Stepwise redesign of a minibinder against a response regulator

The target was a two-component system response regulator from the Patescibacteria group, possibly one domain of the full protein. The binder was a minibinder of 64 residues. All structures and outcomes described here were computed with a structure prediction model, and none has been confirmed by experiment.

The target sequence was: MYKKKILLAEDNQFILRSFKHLLSEQGYEVDTVCDGALVVSIVKEFQPDVLVLDLILPNINGFDILKELRSSKEFDTLPIIVATSLGQNEDKEIVMNLGATDYIIKSQITGKDLVDKITKVLE

The starting design was: QPLSDYSPEEIRQARETAKFIYAFMNGRPPDEETAERLARFFLGLSPEELEEFHDRILDAYFNQ

A model of the two together, with the target as the first chain:
């Protein structure tokens, strides 16, 4: 049986490894990308059911990646959960207006919170 | 060791890692003094030591 597929776009290797381990334990197929310039191409190739997208990535930032993905009808409905290191309301409002499905604050999230967010967007 | 030995990106990553680990294990963010102390600890680790520490954190989280 095919697992649901999650792509993690994050450049902090500690966070990447922790999220990948957690979500793999939940039965998801998880792939990662740390270079913002590669995110859109890997989304097309991997065809994730959910993208978890960091705003701060090298080369192309998460705001621009989100805009590019939502400019394509192919990805209009792809659940995109934006991850941020800052709890600034301005960033949240901006990403939701750009078409993010939900957001998380990486410095405040538990493993259960991440799993719950993923489960919700896959329903 | 002094922060001047590290690039701004290394310092940013260490601070992010410190805040993440603390919140992941404790369910709440650290204060800035604690975050800074943890960040300095991580900056002092070799890549191998950091990987070993990460293994122990994951083991503690999932086997508690």
């Amino acid at each position: 049986m095919y697992k649901k597929k999650i792509l993690l776009a994050e450049d902090n290797q500690f966070i990447l490894r922790s999220f990948k381990h957690l979500l793999s334990e939940q039965g998801y197929e998880v792939d990662t990308v740390c270079d913002g310039a590669l995110v859109v191409s890997i989304v097309k190739e991997f065809q994730p059911d959910v993208l978890v997208l960091d705003l701060i990535l090298p080369n192309i930032n998460g705001f621009d990646i989100l805009k590019e993905l939502r400019s394509s009808k192919e990805f209009d409905t792809l659940p995109i959960i934006v991850a941020t290191s800052l709890g600034q309301n301005e960033d949240k409002e901006i990403v939701m207006n750009l078409g993010a499905t939900d957001y998380i604050i990486k410095s405040q999230i538990t493993g259960k919170d991440l799993v719950d967010k993923i489960t919700k967007v896959l329903e | 060791q002094p922060l001047s030995d590290y690039s701004p990106e290394e310092i940013r990553q260490a601070r992010e890692t410190a805040k993440f680990i603390y919140a992941f294990m404790n369910g709440r963010p650290p204060d800035e003094e604690t975050a800074e102390r943890l960040a300095r600890f991580f900056l002092g680790l070799s890549p191998e030591e950091l990987e070993e520490f990460h293994d122990r954190i994951l083991d503690a989280y999932f086997n508690q």

In the predicted complex, the starting design laid its first and third helices against the target. On helix 1, the binder's Arg12 formed a salt bridge with the target's Asp11, and Gln13, Glu16 and Thr17 hydrogen-bonded to the target's Asn12. Glu16 also paired with the target's Lys106, although it sat close to the acidic Glu10, Asp11 and Asp54 of the target. Further along the helix, Phe20, Ile21, Ala23 and Phe24 supplied nonpolar contacts. Helix 3 ran past the target's Phe14, Arg17, Ser18, His21 and Leu22, with the binder's His54, Asp55, Leu58 and Phe62 facing them. In each step below, mutations were made to the current lead, and the variant was compared with that lead.

The first step tested A23I on helix 1. For this variant, the predicted binding affinity held steady, and the starting design remained the current lead. Ala23 had touched the target's Ser107 and Gln108; Ile23 kept both and added Thr110. Elsewhere, the binder's Leu58 lost its contact with the target's His21. The extra nonpolar contact may simply have been too small to matter.

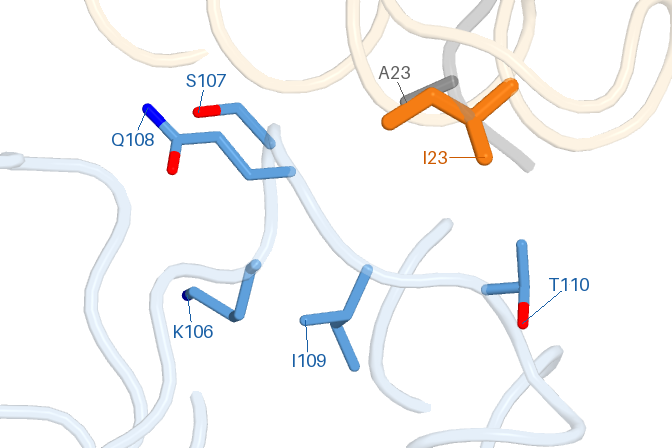
A23I on the binder, with the old side chain in gray, the new one in orange and the target's Ser107, Gln108 and Thr110 among the residues in blue. The close-ups each come from a single predicted structure, whose polar contacts are dashed; only those that persist from model to model count as bonds in the text.

The second step tested F24W, also on helix 1. Set against the starting design, the variant was predicted to be superior in binding, and it became the current lead. Phe24 had met only the target's Gly111, whereas Trp24 reached Phe19, Leu22, Thr110 and Gly111. The larger aromatic surface probably accounted for the gain by covering more of the target.

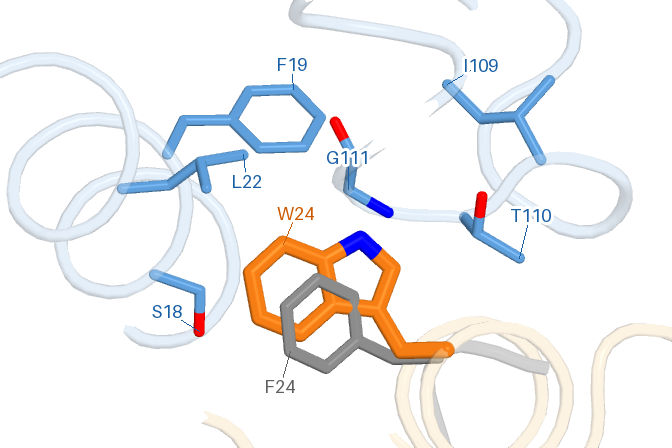
F24W on the binder, beside the target's Phe19, Leu22, Thr110 and Gly111.

The third step combined E9D and R12Q on helix 1 with F62E on helix 3 and Q64N at the C-terminal end. The variant's predicted hold on the target was weaker, and the F24W design stayed in the lead. The model did not place the new side chains reliably, so only the old contacts could be read. Arg12 had paired with the target's Asp11, and Phe62 had lain against His21 and Leu22. Removing a positive charge and putting a negative one in a nonpolar contact may both have hurt, but the step did not separate them.

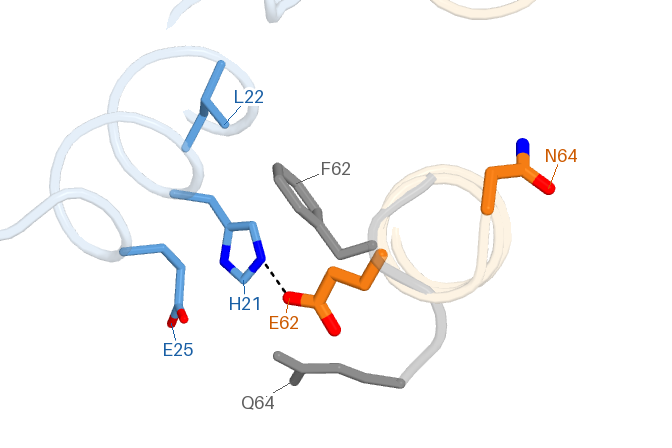
F62E and Q64N on the binder, near the target's His21, Leu22 and Glu25.

The fourth step paired P29L, in the loop after helix 1, with H54A on helix 3. The variant was predicted to be a worse binder than the current lead, which was kept. Leu29 made firmer contact with the target's Ser107 and Gln108 than Pro29 had. His54 had hydrogen-bonded to the backbone of Phe14 and to Ser18 and had also lain against Arg17; Ala54 kept only a contact with Phe14. The small alanine probably left too little at this position, though the two mutations were not tested apart.

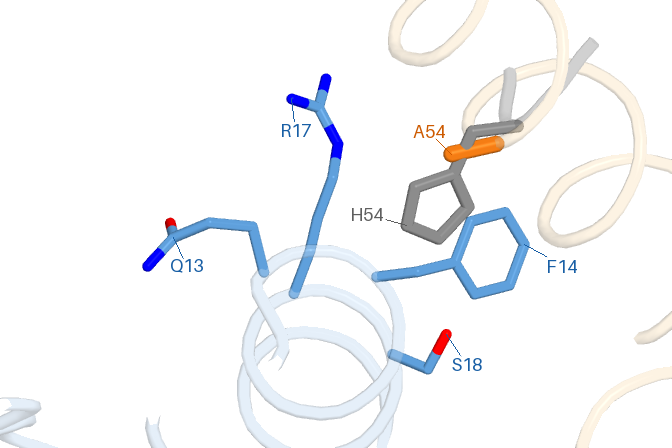
H54A on the binder, facing the target's Phe14, Arg17 and Ser18.

The fifth step joined T17Q on helix 1 to Y61H on helix 3. The predicted effect was a much looser hold on the target, and the current lead was retained. Thr17 had combined a hydrogen bond to the target's Asn12 with a contact on Phe14, and Tyr61 had hydrogen-bonded to the backbone of Gly111. The modelled positions of the replacements were too uncertain to interpret. The longer glutamine may have fitted poorly where threonine had sat, but Y61H could also have contributed.

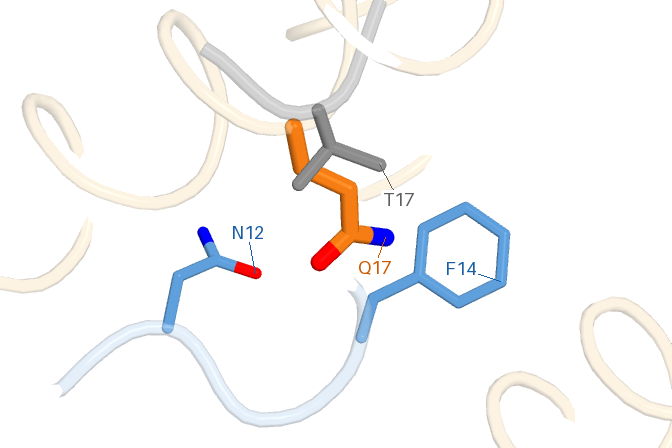
T17Q on the binder, with the target's Asn12 and Phe14.

The sixth step returned to A23I, now in the presence of Trp24. For complex formation with the target, the predicted consequence was no difference, and the lead did not change. Ala23 had touched Ser107; Ile23 shifted to the target's Gln108 and Ile109. The binder's Glu16 lost its contact with Asn12, and Tyr61 lost its hydrogen bond to Gly111. Small gains and losses may have cancelled.

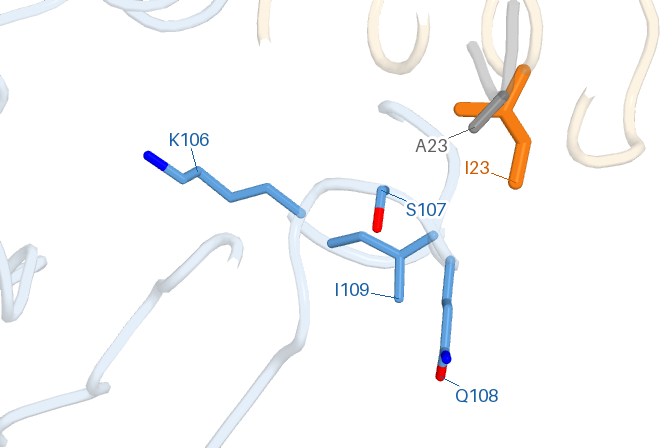
A23I on the binder in the F24W background, near the target's Ser107, Gln108 and Ile109.

The seventh step combined I21M on helix 1 with H54M on helix 3. The predicted binding affinity improved greatly, and the double mutant became the current lead. Met21 kept Ile21's contact with the target's Phe14. Met54 gave up the hydrogen bonds of His54 and lay against the target's Gln13 and Phe14. Arg12, Phe20 and Phe62 of the binder also gained contacts, with Ile56, Ile109 and Glu25 respectively, while Tyr61 again lost its bond to Gly111. Long, nonpolar methionines probably suited the surface around Phe14, but the gain could not be assigned to either one.

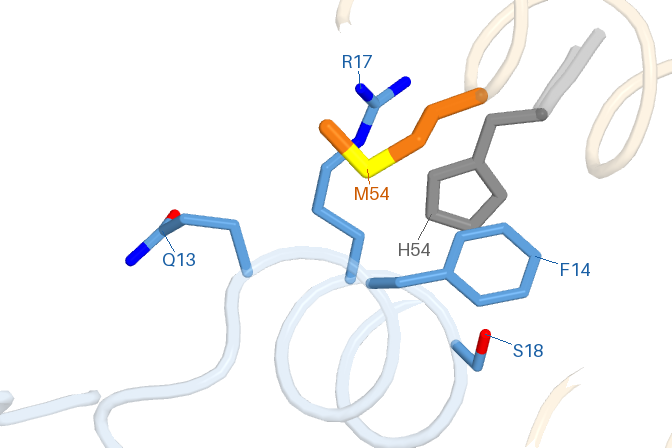
H54M on the binder, facing the target's Gln13, Phe14, Arg17 and Ser18.

The eighth step placed Q13N, K19R and A23I together on helix 1. Set against the current lead, the variant was predicted to be far inferior, and it was dropped. Gln13 had hydrogen-bonded to the target's Asp11 and Asn12; Asn13 kept only a bond from its backbone to Asn12. Arg19 made less of Ser107 than Lys19 had, Ile23 moved from Gln108 to Ser107, and Phe20 lost Ile109. These modest changes did not explain so large a loss, particularly as A23I alone had made no difference.

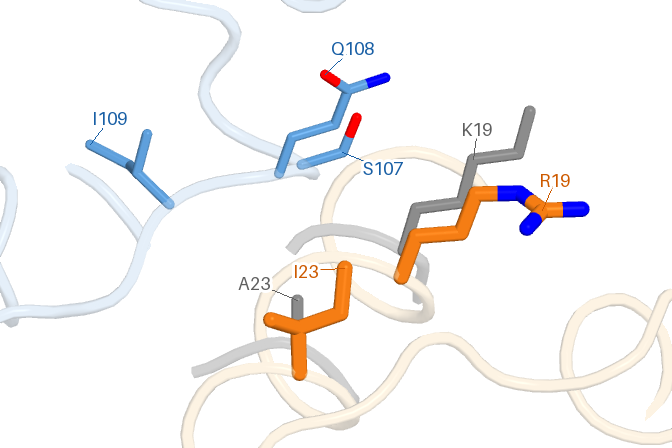
A23I and K19R on the binder, near the target's Ser107, Gln108 and Ile109.

The ninth step joined M21W on helix 1 to I57Y and L58P on helix 3. The variant's predicted hold on the target was weaker, and the current lead stood. Trp21 still met Phe14, but Tyr57 lost the contact Ile57 had made with that residue. Leu58 had covered the target's Phe14, Arg17 and Ser18, while Pro58 came only loosely near His21. New contacts from Trp24, Phe42 and Leu50 did not make up the difference. Proline is poorly suited to the interior of a helix, which may have added to the loss.

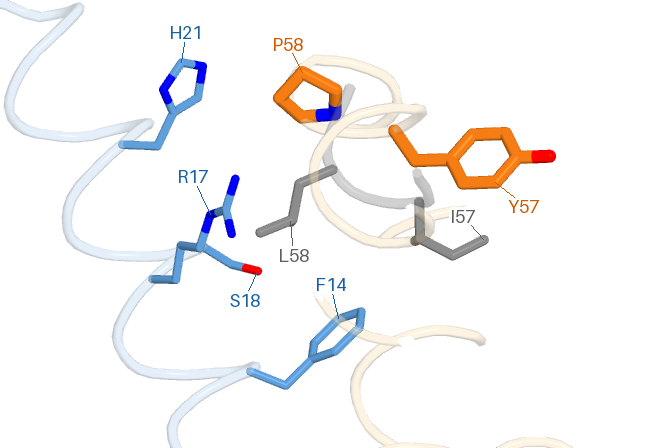
L58P and I57Y on the binder, near the target's Phe14, Arg17, Ser18 and His21.

The tenth step carried K19D and F20T on helix 1, and M54F and D55N on helix 3. The variant was predicted to be a far worse binder than the current lead, which was kept. Asp19 still touched Ser107. Thr20 retained Phe14 and Ile15 but lost Ser18, Phe19 and Ile109; Phe54 kept Phe14 but lost the target's Gln13; and Asn55 replaced a salt bridge to Arg17 with a hydrogen bond. The combined loss of nonpolar contact and charge pairing may explain the result, but no single mutation could be blamed.

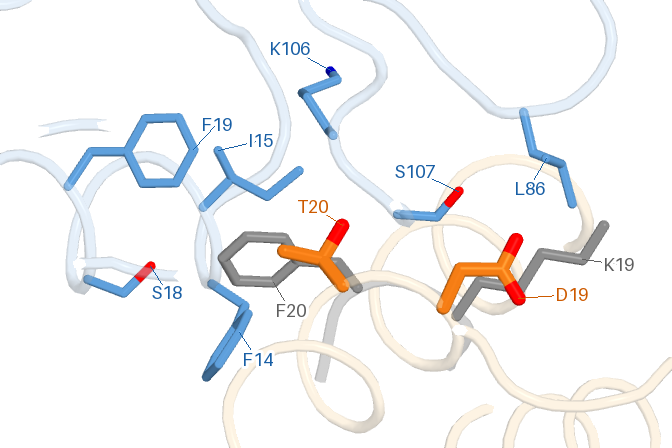
F20T and K19D on the binder, among the target's Phe14, Ile15, Ser18, Phe19 and Ser107.

The eleventh step combined D5F near the N-terminus, Q13N and Y22W on helix 1, and F42L on helix 2. The predicted effect was a tighter hold on the target, and this variant became the current lead. Asn13 kept a hydrogen bond to Asn12 but not the one to Asp11. Positions 5, 22 and 42 had no steady contact with the target before or after. The binder's Glu51 gained a salt bridge with Arg17, a favorable pairing of opposite charges that may have helped. Which mutation brought this about was not resolved.

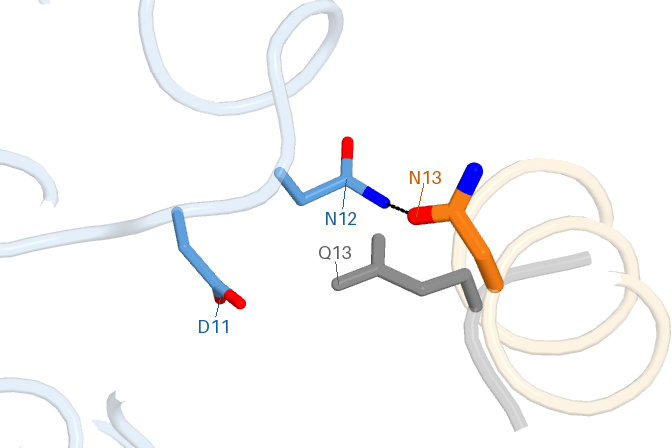
Q13N on the binder, with the target's Asp11 and Asn12.

The twelfth step combined E16A and A23P on helix 1 with E51D and L58G on helix 3. For complex formation with the target, the predicted consequence was a large loss, and the current lead was retained. Glu16 had paired with Lys106 and hydrogen-bonded to the target's Asn12 and Ser85. Alanine can do neither through its side chain, a likely contributor. The variant's own contacts could not be modelled dependably, and the proline, the glycine and the shortened acid may each have added to the damage.

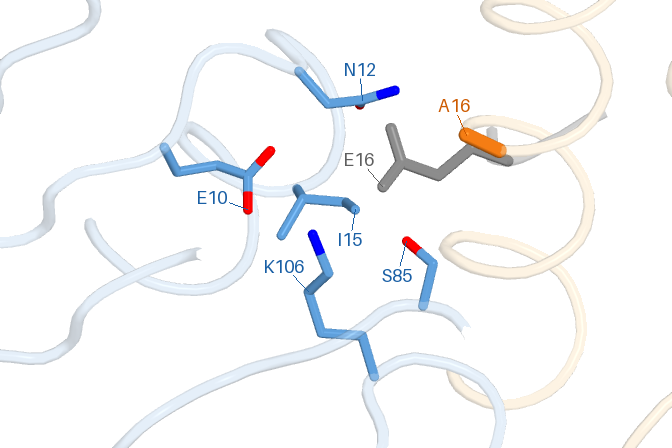
E16A on the binder, laid onto the earlier design's pose, near the target's Asn12, Ile15, Ser85 and Lys106.

The thirteenth step brought together T17W and M21L on helix 1, and M54V and L58F on helix 3. The predicted binding affinity declined sharply, and the lead was unchanged. All four original side chains had touched the target's Phe14, and Thr17 had also hydrogen-bonded to Asn12. Again the model gave no dependable placement for the replacements. The much larger tryptophan may have been too bulky at position 17, but the other three changes remained possible causes.

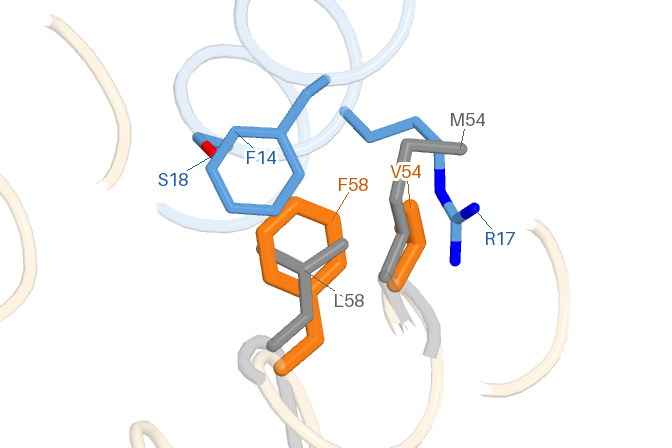
L58F and M54V on the binder, laid onto the earlier design's pose, near the target's Phe14, Arg17 and Ser18.

The fourteenth step carried E10R and F20A on helix 1 and P30A in the following loop. Set against the current lead, the variant was predicted to be inferior, and it was not adopted. The binder's positions 10 and 30 had no steady contact with the target in either design. Phe20 had covered Phe14, Ile15, Ser18, Phe19 and Lys106, whereas Ala20 met only Phe14 and Ile15. That lost nonpolar surface was the likeliest reason for the decline.

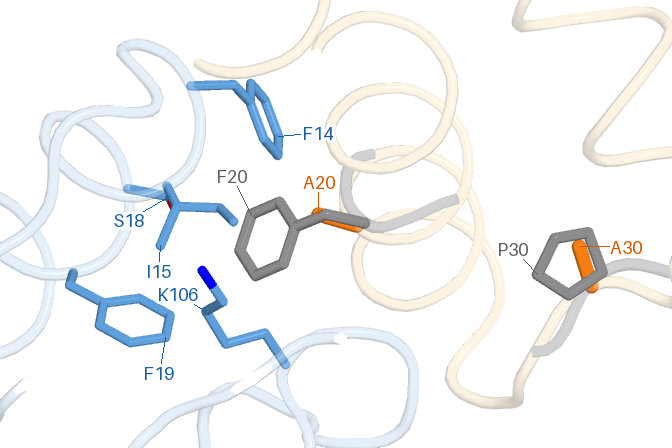
F20A and P30A on the binder, with the target's Phe14, Ile15, Ser18, Phe19 and Lys106.

The fifteenth step combined F20A, A23I and W24L, all on helix 1. The variant's predicted hold on the target was stronger, and it became the current lead. Ala20 again met only Phe14 and Ile15. Ile23 touched Ser107 and Thr110, and Leu24 exchanged the broad contacts of Trp24 for one with Phe14. The contacts alone did not explain the gain, since much aromatic surface had been removed. The three changes may have worked as a set, with smaller nonpolar side chains suiting one another.

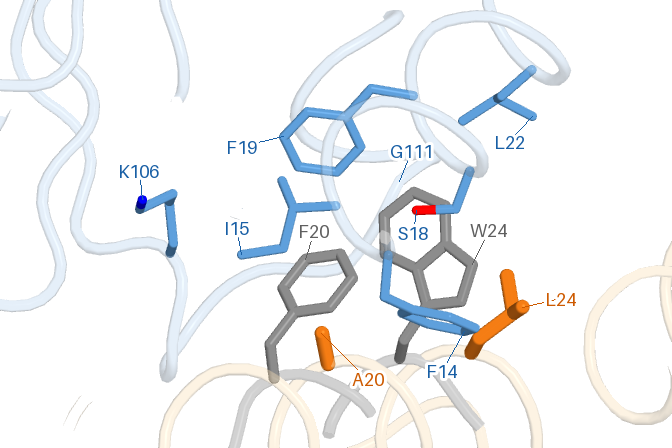
F20A and W24L on the binder, among the target's Phe14, Ile15, Ser18, Phe19, Leu22 and Gly111.

The sixteenth step joined K19R and W22Y on helix 1 to P30A in the loop and A60L on helix 3. The variant was predicted to be as good a binder as the current lead, which stayed in place. Arg19 made firmer contact with Ser107, and Ile23 added Gln108 and Ile109. Against this, Glu16 lost its contacts with Asn12 and Ile15. Positions 22, 30 and 60 did not meet the target, so the gains and losses elsewhere may have balanced.

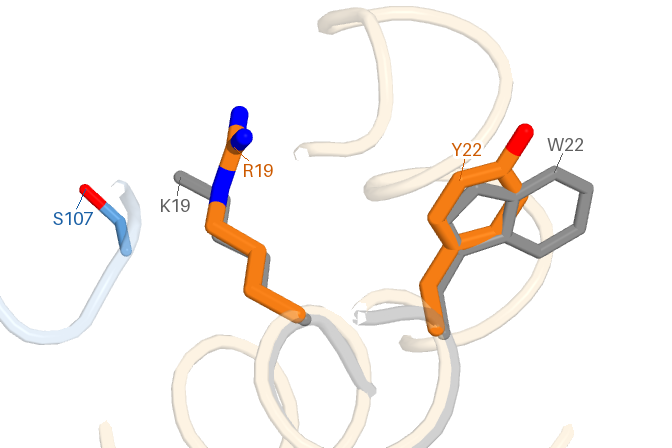
K19R and W22Y on the binder, near the target's Ser107.

The seventeenth step combined E16W and I23K on helix 1 with F62Y on helix 3. The predicted effect was a much looser hold on the target, and the current lead was kept. Glu16 had again paired with Lys106 and bonded to Asn12 and Ser85; Ile23 had met Ser107 and Thr110; and Phe62 had lain against His21, Leu22 and Glu25. The new contacts could not be read with confidence. Tryptophan carries no charge to pair with Lys106, which probably contributed.

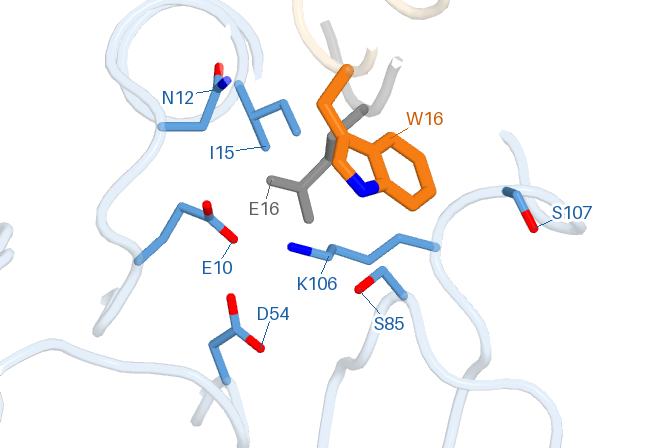
E16W on the binder, near the target's Asn12, Ile15, Ser85 and Lys106.

The eighteenth step tested D55Y on helix 3. For complex formation with the target, the predicted consequence was no difference, and the lead was unchanged. Asp55 had formed a salt bridge with Arg17, while Tyr55 made no steady contact. The binder's Glu51 also paired with Arg17 in the current lead, which may be why the loss was tolerated.

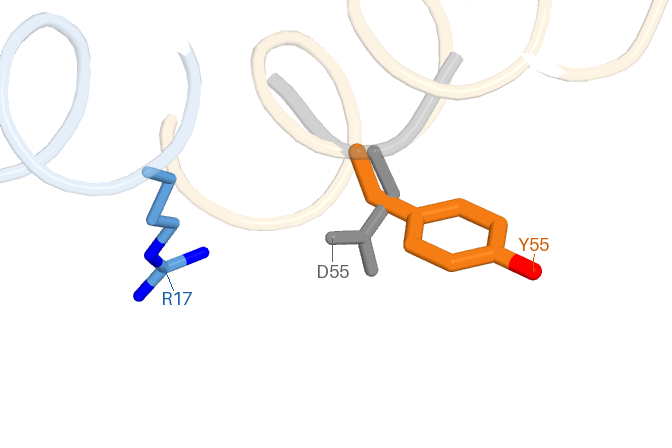
D55Y on the binder, facing the target's Arg17.

The best design overall was therefore the variant from the fifteenth step, predicted to bind far better than the starting design. It differed from the start by D5F, Q13N, F20A, I21M, Y22W, A23I, F24L, F42L and H54M.

The final sequence was: QPLSFYSPEEIRNARETAKAMWILMNGRPPDEETAERLARFLLGLSPEELEEFMDRILDAYFNQ

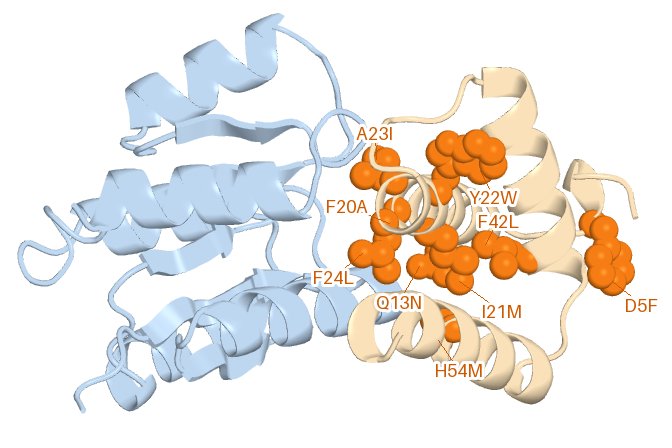
The whole final complex, with the target in pale blue, the binder in pale orange and the side chains that differ from the start as orange spheres.

Taken together, the predictions favored a binder that surrounded the target's Phe14 with nonpolar side chains from two helices. Positions 21, 24, 54, 57 and 58 served this purpose in the final design, with methionine at 21 and 54 and leucine at 24 and 58. Proline, glycine and phenylalanine at 58 all appeared in losing combinations, so leucine was the safest choice there. At position 62, phenylalanine was favored over glutamate or tyrosine, again only on the evidence of combined mutations.

The polar edge asked for more specific chemistry. Glu16 appeared worth keeping for Lys106, Asn12 and Ser85, since both uncharged replacements fell in badly losing sets. Thr17 likewise seemed to need a compact side chain that could hydrogen-bond to Asn12. Arg12 offered a positive charge to Asp11, and its only replacement came in a losing set. Position 13 accepted asparagine in one set but not in another. An acid at 51 or 55 could answer Arg17, and the one at 55 was dispensable in the final design.

Other positions depended on context. Isoleucine at 23 was neutral alone, whereas proline and lysine appeared only in large losses. Alanine at 20 accompanied a loss in one set and a gain in another, so it is best judged together with its neighbors at 23 and 24. The predictions therefore advise against breaking helix 3 near position 58, removing the charge at 16, or enlarging position 17.